Scientist: The target is a bacterial acyl-CoA thioesterase of the YbgC/FadM family. The site is mostly strand surface near its N-terminus, with adjoining loops and a helix edge, and the binder is a nanobody.

Target sequence: MSRTDFVFPVRIHYEDTDAGGVVYHANYPRYMARTRTECLRELGHELVKLEQDFIFAVRSVSIDFLKPVFLNDLLQVHVTVARKGKTSLDIRHEIYRENIIVCHADVNVAGHVASSFRPQAIPFEVG

Starting nanobody: QVQLQESGGGLVQPGGSLRLSCAASGTTVRRSALGWYRQAPGKERELVASIYTADKTEYAESVEGRFTISRDNVKNTLYLQMNSLKPEDTAMYYCRDFIRNSWGQGTQVTVSS

Computed backbone of the complex, before any changes:
């Protein structure tokens, strides 16, 4: 089995779901982004981003929704750095309920100077 | 090599308590993502408790308030404290490292009057 780099939990609450109790598909990118932020925080890079005026911006997202997710489900959101470039990262997300994959995505993020939004090399090690 | 070894299971009366241990080698419990699963006869394996980085914990609804997951970084061991045990808690209990997708061999918990 392939190794993942980071895992973070998301508990599904009422506000995450539609009238039928199913998670809105638009919420999945939010769970992924939260997990990427928590990953950087654990590695100590969130403070470096603030100190160096650095931000990631999402350039592209490709998401496959495999199974519905419901109220009270506990999701495990995975992060894997699939490819590291000078100014960008290819990130794979997998989302599980128990041992069952419910969603996966490929995300490209690019580094920028936060104040000017000019491209910038990633100022720390990832992956 | 990552190895996980559970212990502490046994036979206990309803309302009793047990503490399960999962000794880790080849990996660290510090800053890791780890969980306890259980599997009762005829049922699918289910996640009952998990602990993540910064000691964020999550519990299955059926055990919340009765079970507590914790880790001891010095002993490199994950624990599950199980209180107010019910016959429905009878199962084989497994620990898992989510990062390496590694499982222990399991320890049996039987709650019977």
């Amino acid at each position: 089995m392939s190794r993942t780099d980071f895992v973070f939990p998301v508990r599904i609450h009422y506000e995450d779901t539609d009238a039928g109790g199913v998670v809105y598909h638009a919420n999945y990118p939010r769970y992924m982004a939260r997990t990427r932020t928590e990953c950087l925080r654990e590695l100590g890079h969130e403070l470096v981003k603030l100190e160096q005026d650095f931000i990631f911006a999402v350039r592209s997202v490709s998401i496959d929704f495999l199974k519905p997710v419901f109220l009270n489900d506990l999701l495990q959101v995975h992060v894997t750095v699939a490819r590291k470039g000078k100014t960008s990262l290819d990130i794979r997300h997998e989302i599980y309920r128990e041992n069952i994959i419910v969603c996966h995505a490929d995300v490209n993020v690019a580094g920028h100077v936060a104040s000017s939004f000019r491209p910038q090399a990633i100022p720390f090690e990832v992956g | 090599q990552v190895q996980l070894q559970e212990s502490g299971g046994g036979l206990v009366q309803p309302g009793g308590s047990l503490r399960l241990s999962c000794a880790a080698s080849g990996t660290t419990v510090r800053r890791s993502a780890l969980g306890w699963y259980r599997q009762a006869p005829g049922k699918e394996r289910e996640l009952v408790a998990s602990i993540y980085t910064a000691d964020k914990t999550e519990y299955a609804e059926s055990v919340e308030g009765r079970f507590t997951i914790s880790r001891d970084n010095v002993k490199n061991t994950l624990y599950l404290q199980m209180n107010s045990l019910k016959p429905e808690d009878t199962a084989m209990y497994y620990c898992r490292d989510f990062i390496r997708n590694s499982w222990g061999q399991g320890t049996q918990v039987t709650v019977s009057s």

How do they meet?

Colleague: Numbering each chain sequentially, the binder's CDR2 lies across target F6 to R11, CDR1 reaches target E42, and CDR3 approaches the target's N-terminus and N99. Every structure here, and every gain or loss of binding, is computed rather than measured. Each trial modifies the parent sequence, the best design up to that point.

Scientist: Could Y52->L/Y59->R, in CDR2, weaken the interaction?

Colleague: Yes, it likely weakens it greatly. Y52 rests on target V7 and P9 and hydrogen-bonds to Q76, while Y59 makes a backbone hydrogen bond to target R11. The variant has no reliable pose. Leucine lacks the hydroxyl and arginine may repel R11, but either mutation could be responsible.

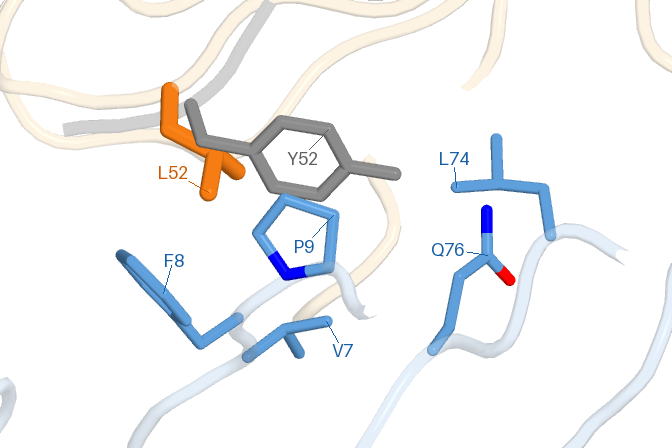
Y52->L overlaid on the parent's pose near target V7, P9 and Q76, with the old side chain gray, the new one orange and target residues blue. Dashes in these pictures mark polar contacts in a single prediction; a bond that most other predictions lack is treated as absent in the text.

Scientist: Does I99->A, in CDR3, reduce the binder's affinity?

Colleague: Yes, the predicted drop is large. I99 leans on target F6, and with alanine the binder finds no convincing placement. This parent may depend on that hydrophobic contact.

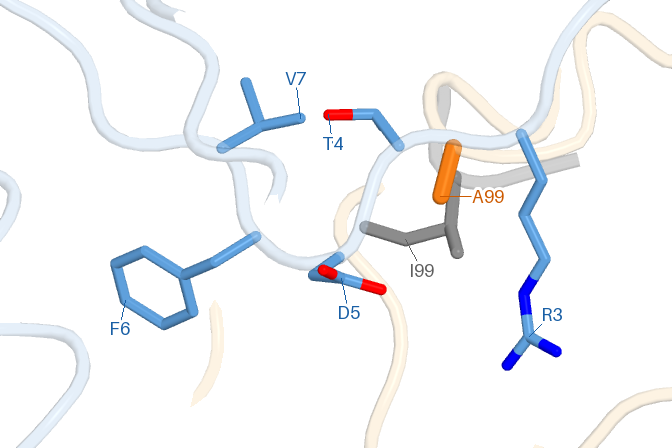
I99->A overlaid on the parent's pose near target T4, F6 and V7.

Scientist: Does Y52->W help or hurt?

Colleague: It hurts badly in the prediction, leaving no dependable pose. Tryptophan is aromatic too, but its larger ring may not fit against target V7 and P9 while also bonding to Q76.

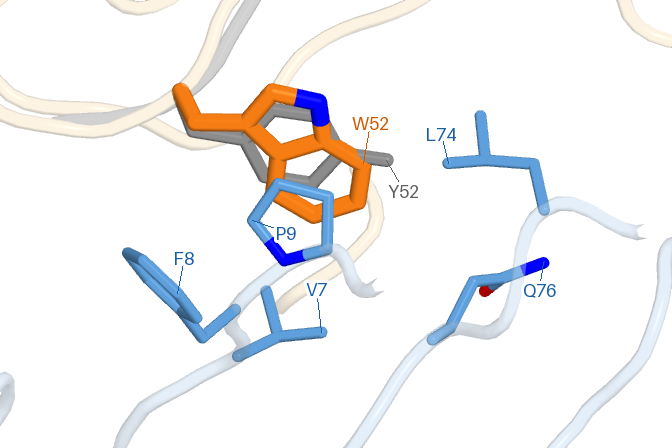
Y52->W beside target V7, P9 and Q76.

Scientist: Would you keep the T57->I variant or drop it?

Colleague: Keep it; predicted binding improves, so it becomes the parent sequence. Neither side chain at this CDR2 position touches the target consistently, so contacts don't explain the gain.

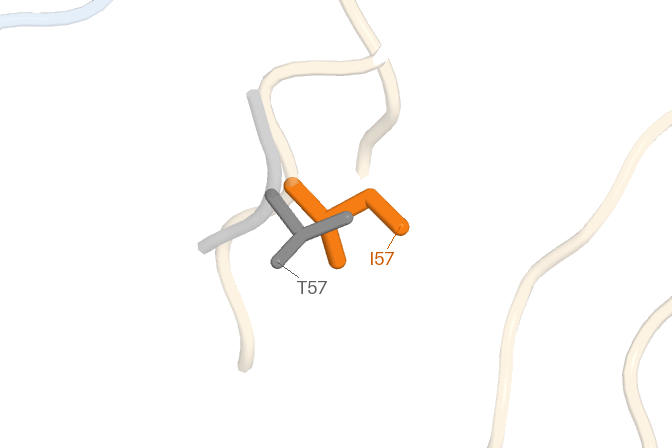
T57->I, with no target residue close enough to draw.

Scientist: Could K56->I/R96->F weaken the interaction?

Colleague: Unlikely; it should strengthen it, and both carry forward. In CDR2, K56 lies against target F8 and P9, and isoleucine keeps only F8. In CDR3, R96 now just grazes target E98 and N99, whereas phenylalanine settles against N99. The binder's framework Y37 also trades a hydrogen bond to target E98's backbone for bonding and packing with N99. Uncharged side chains may suit these surfaces, though the mutations' shares can't be separated.

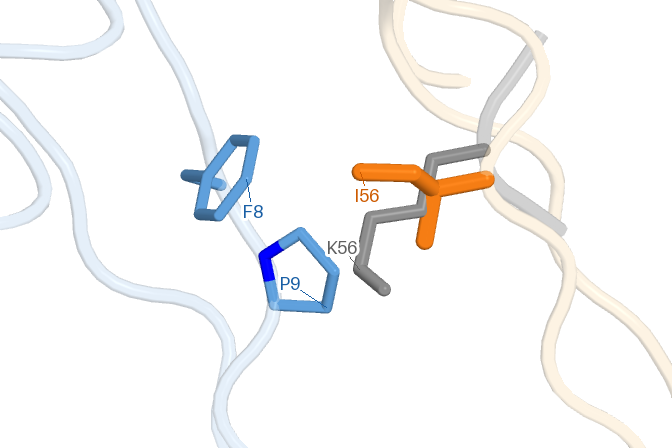
K56->I beside target F8 and P9.

Scientist: Does F96->L reduce affinity?

Colleague: Yes, sharply, by prediction, and no trustworthy pose remains. Leucine is also hydrophobic, so the flat ring may be what suits the amide of target N99.

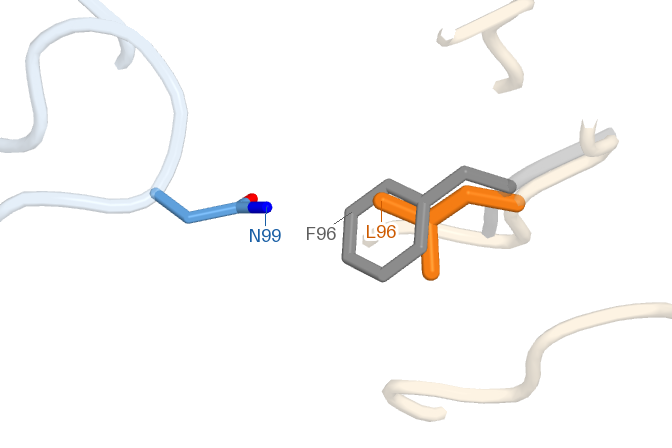
F96->L beside target N99.

Scientist: Does R100->Y, in CDR3, help or hurt?

Colleague: It's predicted to help, and joins the parent sequence. R100 has no lasting contact in the parent, while tyrosine lies against target R3. An aromatic ring is plausibly a better neighbor for arginine than another positive charge.

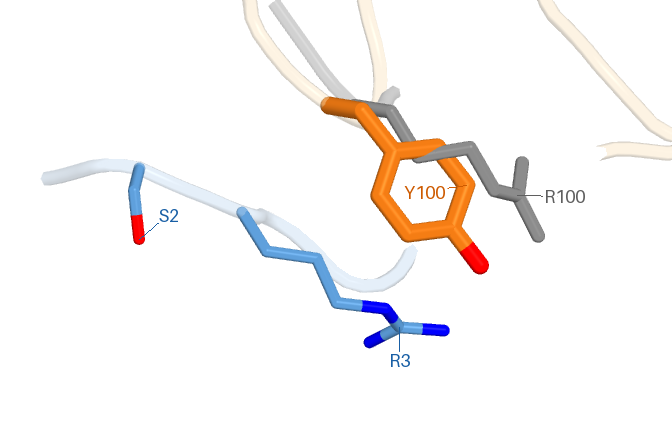
R100->Y beside target S2 and R3.

Scientist: Would you keep or drop N101->L?

Colleague: Drop it; modelled binding suffers greatly. N101, in CDR3, only brushes target M1 and N99, and leucine only brushes R3. The binder's I99 even gains packing on target T4, so the contacts leave this loss unexplained.

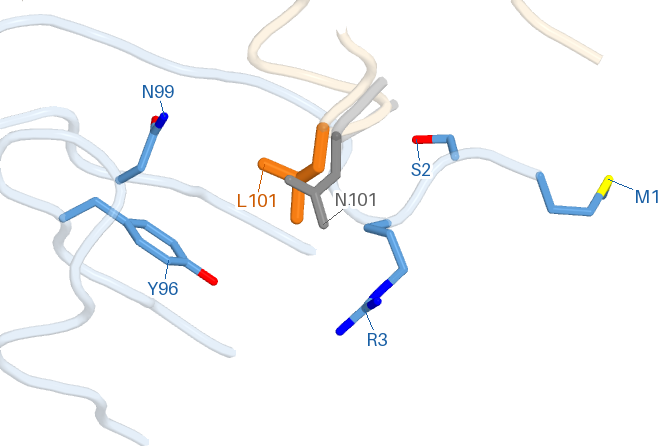
N101->L near target M1, R3 and N99.

Scientist: Could Y52->Q/I99->L weaken the interaction?

Colleague: Yes, it likely weakens it severely, with no credible pose. Glutamine can hydrogen-bond but has no ring to cover target V7 and P9. Leucine reshapes I99, which here touches target F6 and V7 and pairs backbone to backbone with T4. Either could contribute.

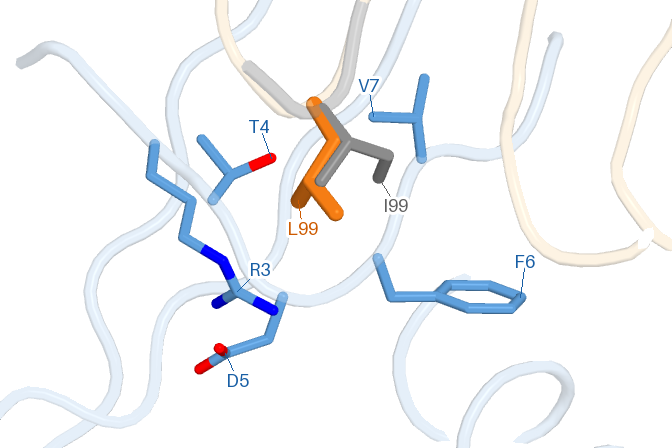
I99->L overlaid on the parent's pose near target T4, F6 and V7.

Scientist: Does F98->M/I99->A, in CDR3, reduce affinity?

Colleague: No, it raises predicted affinity, and both enter the parent sequence. Methionine takes over phenylalanine's contacts with target V7 and Q76. Alanine gives up target F6 and V7 but keeps the backbone bond to T4. The binder's Y37 shifts its packing from target N99 to E98 and bonds to N99's backbone. I99->A alone was costly in the starting design, so its effect seems to depend on context, perhaps flexible M98 or the intervening mutations.

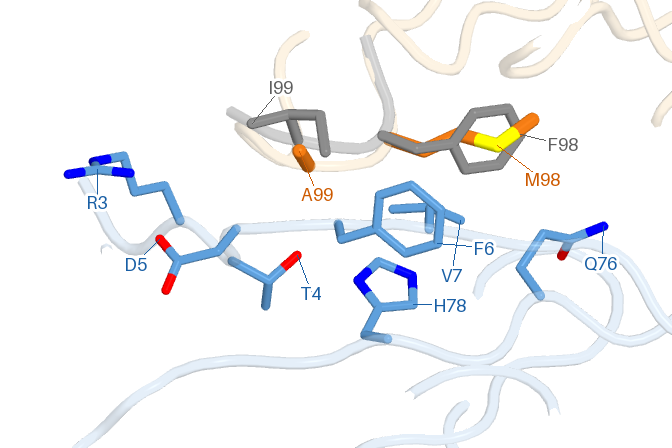
F98->M/I99->A near target T4, F6, V7 and Q76.

Scientist: Does R31->E/M98->P help or hurt?

Colleague: It's expected to hurt a great deal, and the pose becomes uncertain. R31, in CDR1, forms a salt bridge with target E42, which glutamate would repel. Proline could distort CDR3 and lose M98's reach to target V7 and Q76. The trial doesn't separate these effects.

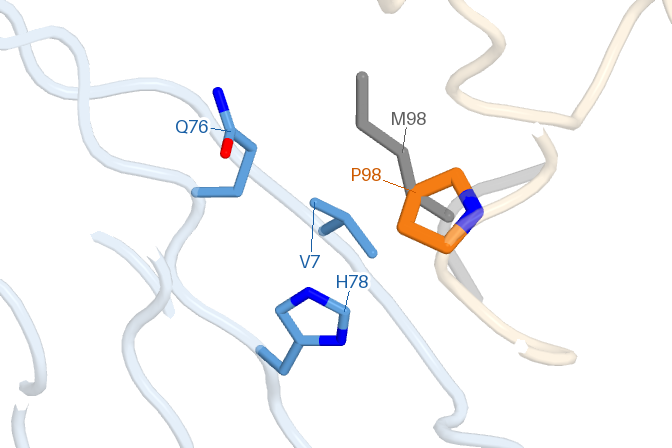
M98->P overlaid on the parent's pose near target V7, Q76 and H78.

Scientist: Would you keep or drop Y100->F/N101->T?

Colleague: Drop it; predicted binding falls. Phenylalanine sits on target M1 and S2, where tyrosine sat on R3. Threonine swaps asparagine's faint contacts with target S2 and N99 for a hydrogen bond to R3, and the binder's A99 gains a backbone bond to R3. But the binder's Y37 loses its packing on target E98 and its bond to N99's backbone, which may outweigh those additions.

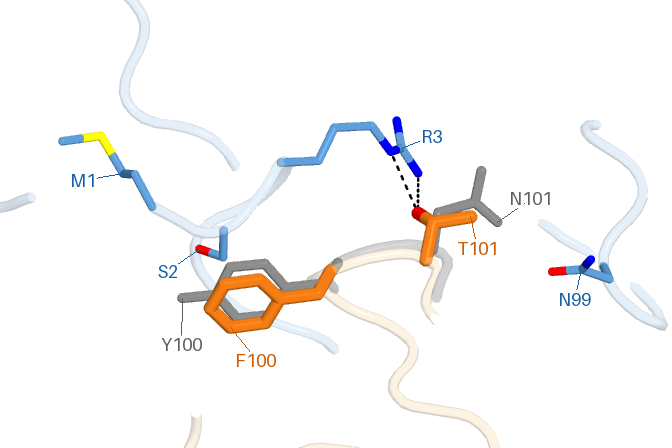
Y100->F/N101->T near target M1, S2, R3 and N99.

Scientist: Could Y52->D/A99->Y weaken the interaction?

Colleague: Yes, it likely weakens it drastically, and no clear pose emerges. Aspartate puts a short, charged group by the nonpolar target V7 and P9, while tyrosine might crowd the backbone pairing with target T4. Neither is tested alone.

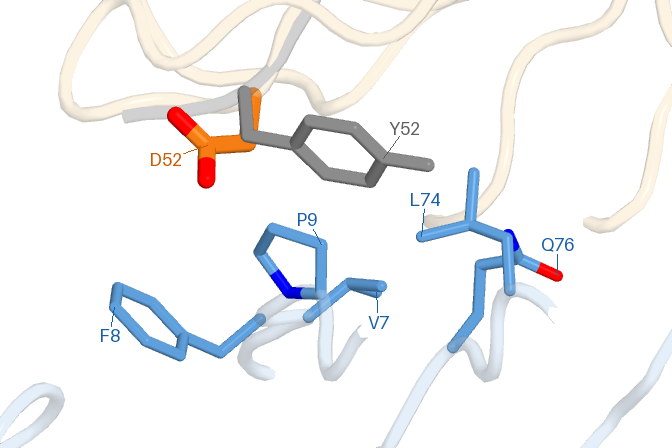
Y52->D overlaid on the parent's pose near target V7, P9 and Q76.

Scientist: Does S102->E, at the end of CDR3, reduce affinity?

Colleague: Yes, the prediction has it falling. Neither residue makes a stable target contact, so the effect looks indirect. The binder's Y37 loses its bond to target N99's backbone, and the binder's T53 leaves target F8 and merely packs against E42 instead of hydrogen-bonding to it.

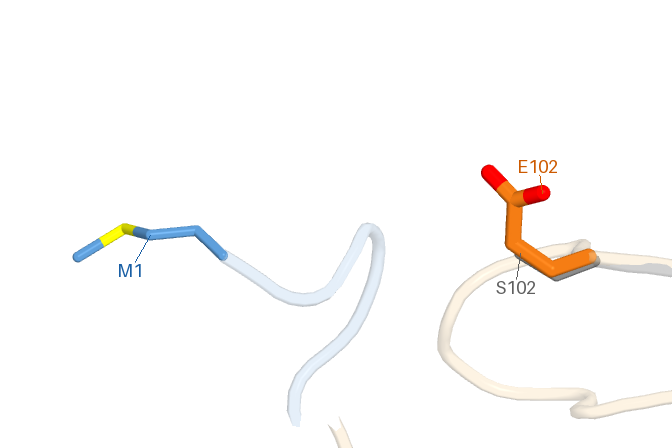
S102->E near target M1.

Scientist: Does Y52->I help or hurt?

Colleague: It hurts heavily in the model, with no reliable placement. Isoleucine is hydrophobic but cannot hydrogen-bond to target Q76. Together with the tryptophan result, this suggests the site needs tyrosine's particular shape and hydroxyl.

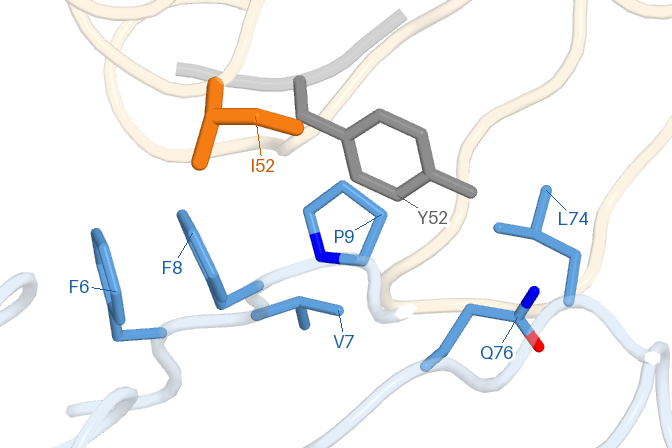
Y52->I beside target V7, P9 and Q76.

Scientist: Would you keep or drop Y52->D/M98->F?

Colleague: Drop it; computed binding suffers greatly and the pose is unresolved. Both positions contact target V7 and Q76. Phenylalanine served at binder position 98 in earlier parents, so losing tyrosine is the likelier cause, though this pair can't prove it.

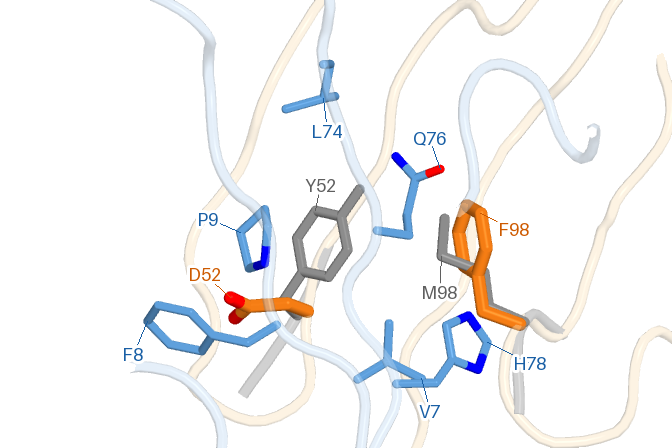
Y52->D/M98->F overlaid on the parent's pose near target V7, P9 and Q76.

Scientist: Could T53->S/N101->D weaken the interaction?

Colleague: Yes, it likely weakens it a lot. T53, in CDR2, nestles against target F6 and F8 and hydrogen-bonds to E42; serine, a methyl group smaller, only skims F6 and E42. Aspartate loses N101's slight contacts, and the binder's Y37 again loses its packing on target E98 and bond to N99's backbone. The missing methyl and the added charge could both matter.

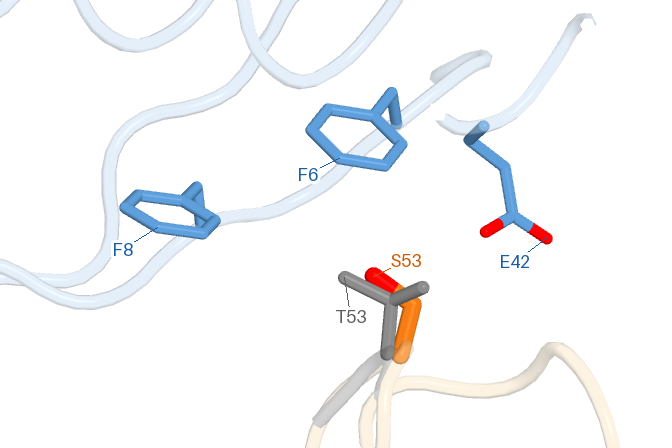
T53->S beside target F6, F8 and E42.

Scientist: Does S50->R, at the start of CDR2, reduce affinity?

Colleague: Yes, a steep fall is predicted, with no convincing pose. Serine only just reaches target L74, and there may be no room for a long, charged side chain by that leucine.

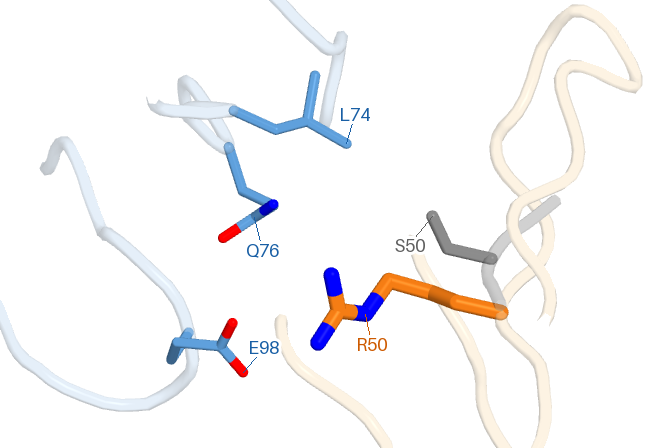
S50->R near target L74, Q76 and E98.

Scientist: Does E58->R, in CDR2, help or hurt?

Colleague: It should hurt badly, and the binder has no dependable pose. E58 forms a salt bridge with target R11 and rests on L74. Reversing its charge probably turns that attraction into repulsion.

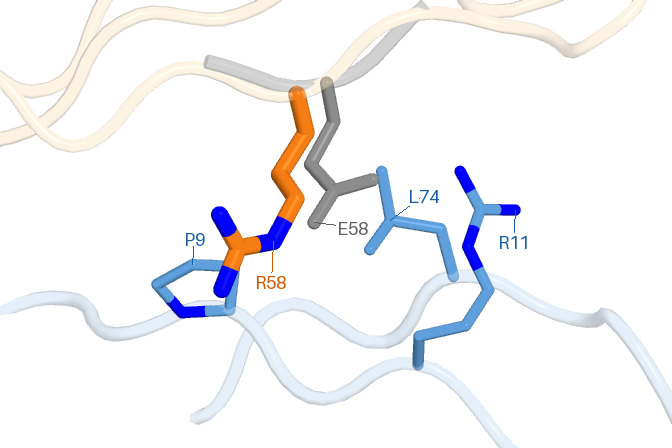
E58->R beside target P9, R11 and L74.

Scientist: Which design comes out best overall?

Colleague: The one carrying K56->I/T57->I/R96->F/F98->M/I99->A/R100->Y. It is predicted to bind far better than the start, with a confidently modelled interface.

Final sequence: QVQLQESGGGLVQPGGSLRLSCAASGTTVRRSALGWYRQAPGKERELVASIYTADIIEYAESVEGRFTISRDNVKNTLYLQMNSLKPEDTAMYYCFDMAYNSWGQGTQVTVSS

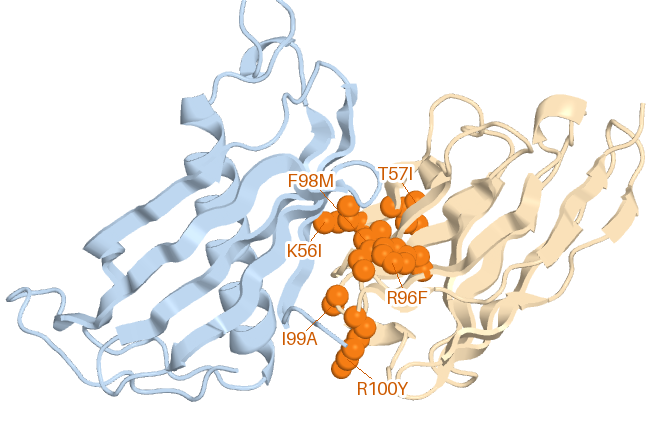
The final complex, with the target pale blue, the binder pale orange and side chains that differ from the start as orange spheres.

Scientist: So what does this target want from a binder?

Colleague: The predictions favor tyrosine at binder position 52, covering target V7 and P9 and bonding to Q76, and an acidic residue at 58 facing target R11. In CDR3, they favor a ring at 96 against target N99 and tyrosine at 100 against target R3. M98 with A99 works as a pair, covering target V7 and Q76 and keeping the backbone bond to T4.

Less firmly, since they changed only alongside other mutations, the predictions support the binder's R31 and T53 by target E42 and its I56 on target F8. I57 is favored despite having no steady contact. Framework Y37's hold on target E98 and N99 also looks worth preserving.

They disfavor replacing the binder's Y52, putting like charges opposite each other, and adding bulk at binder position 50. They also favor leaving the binder's N101 and S102 alone, although these hardly touch the target.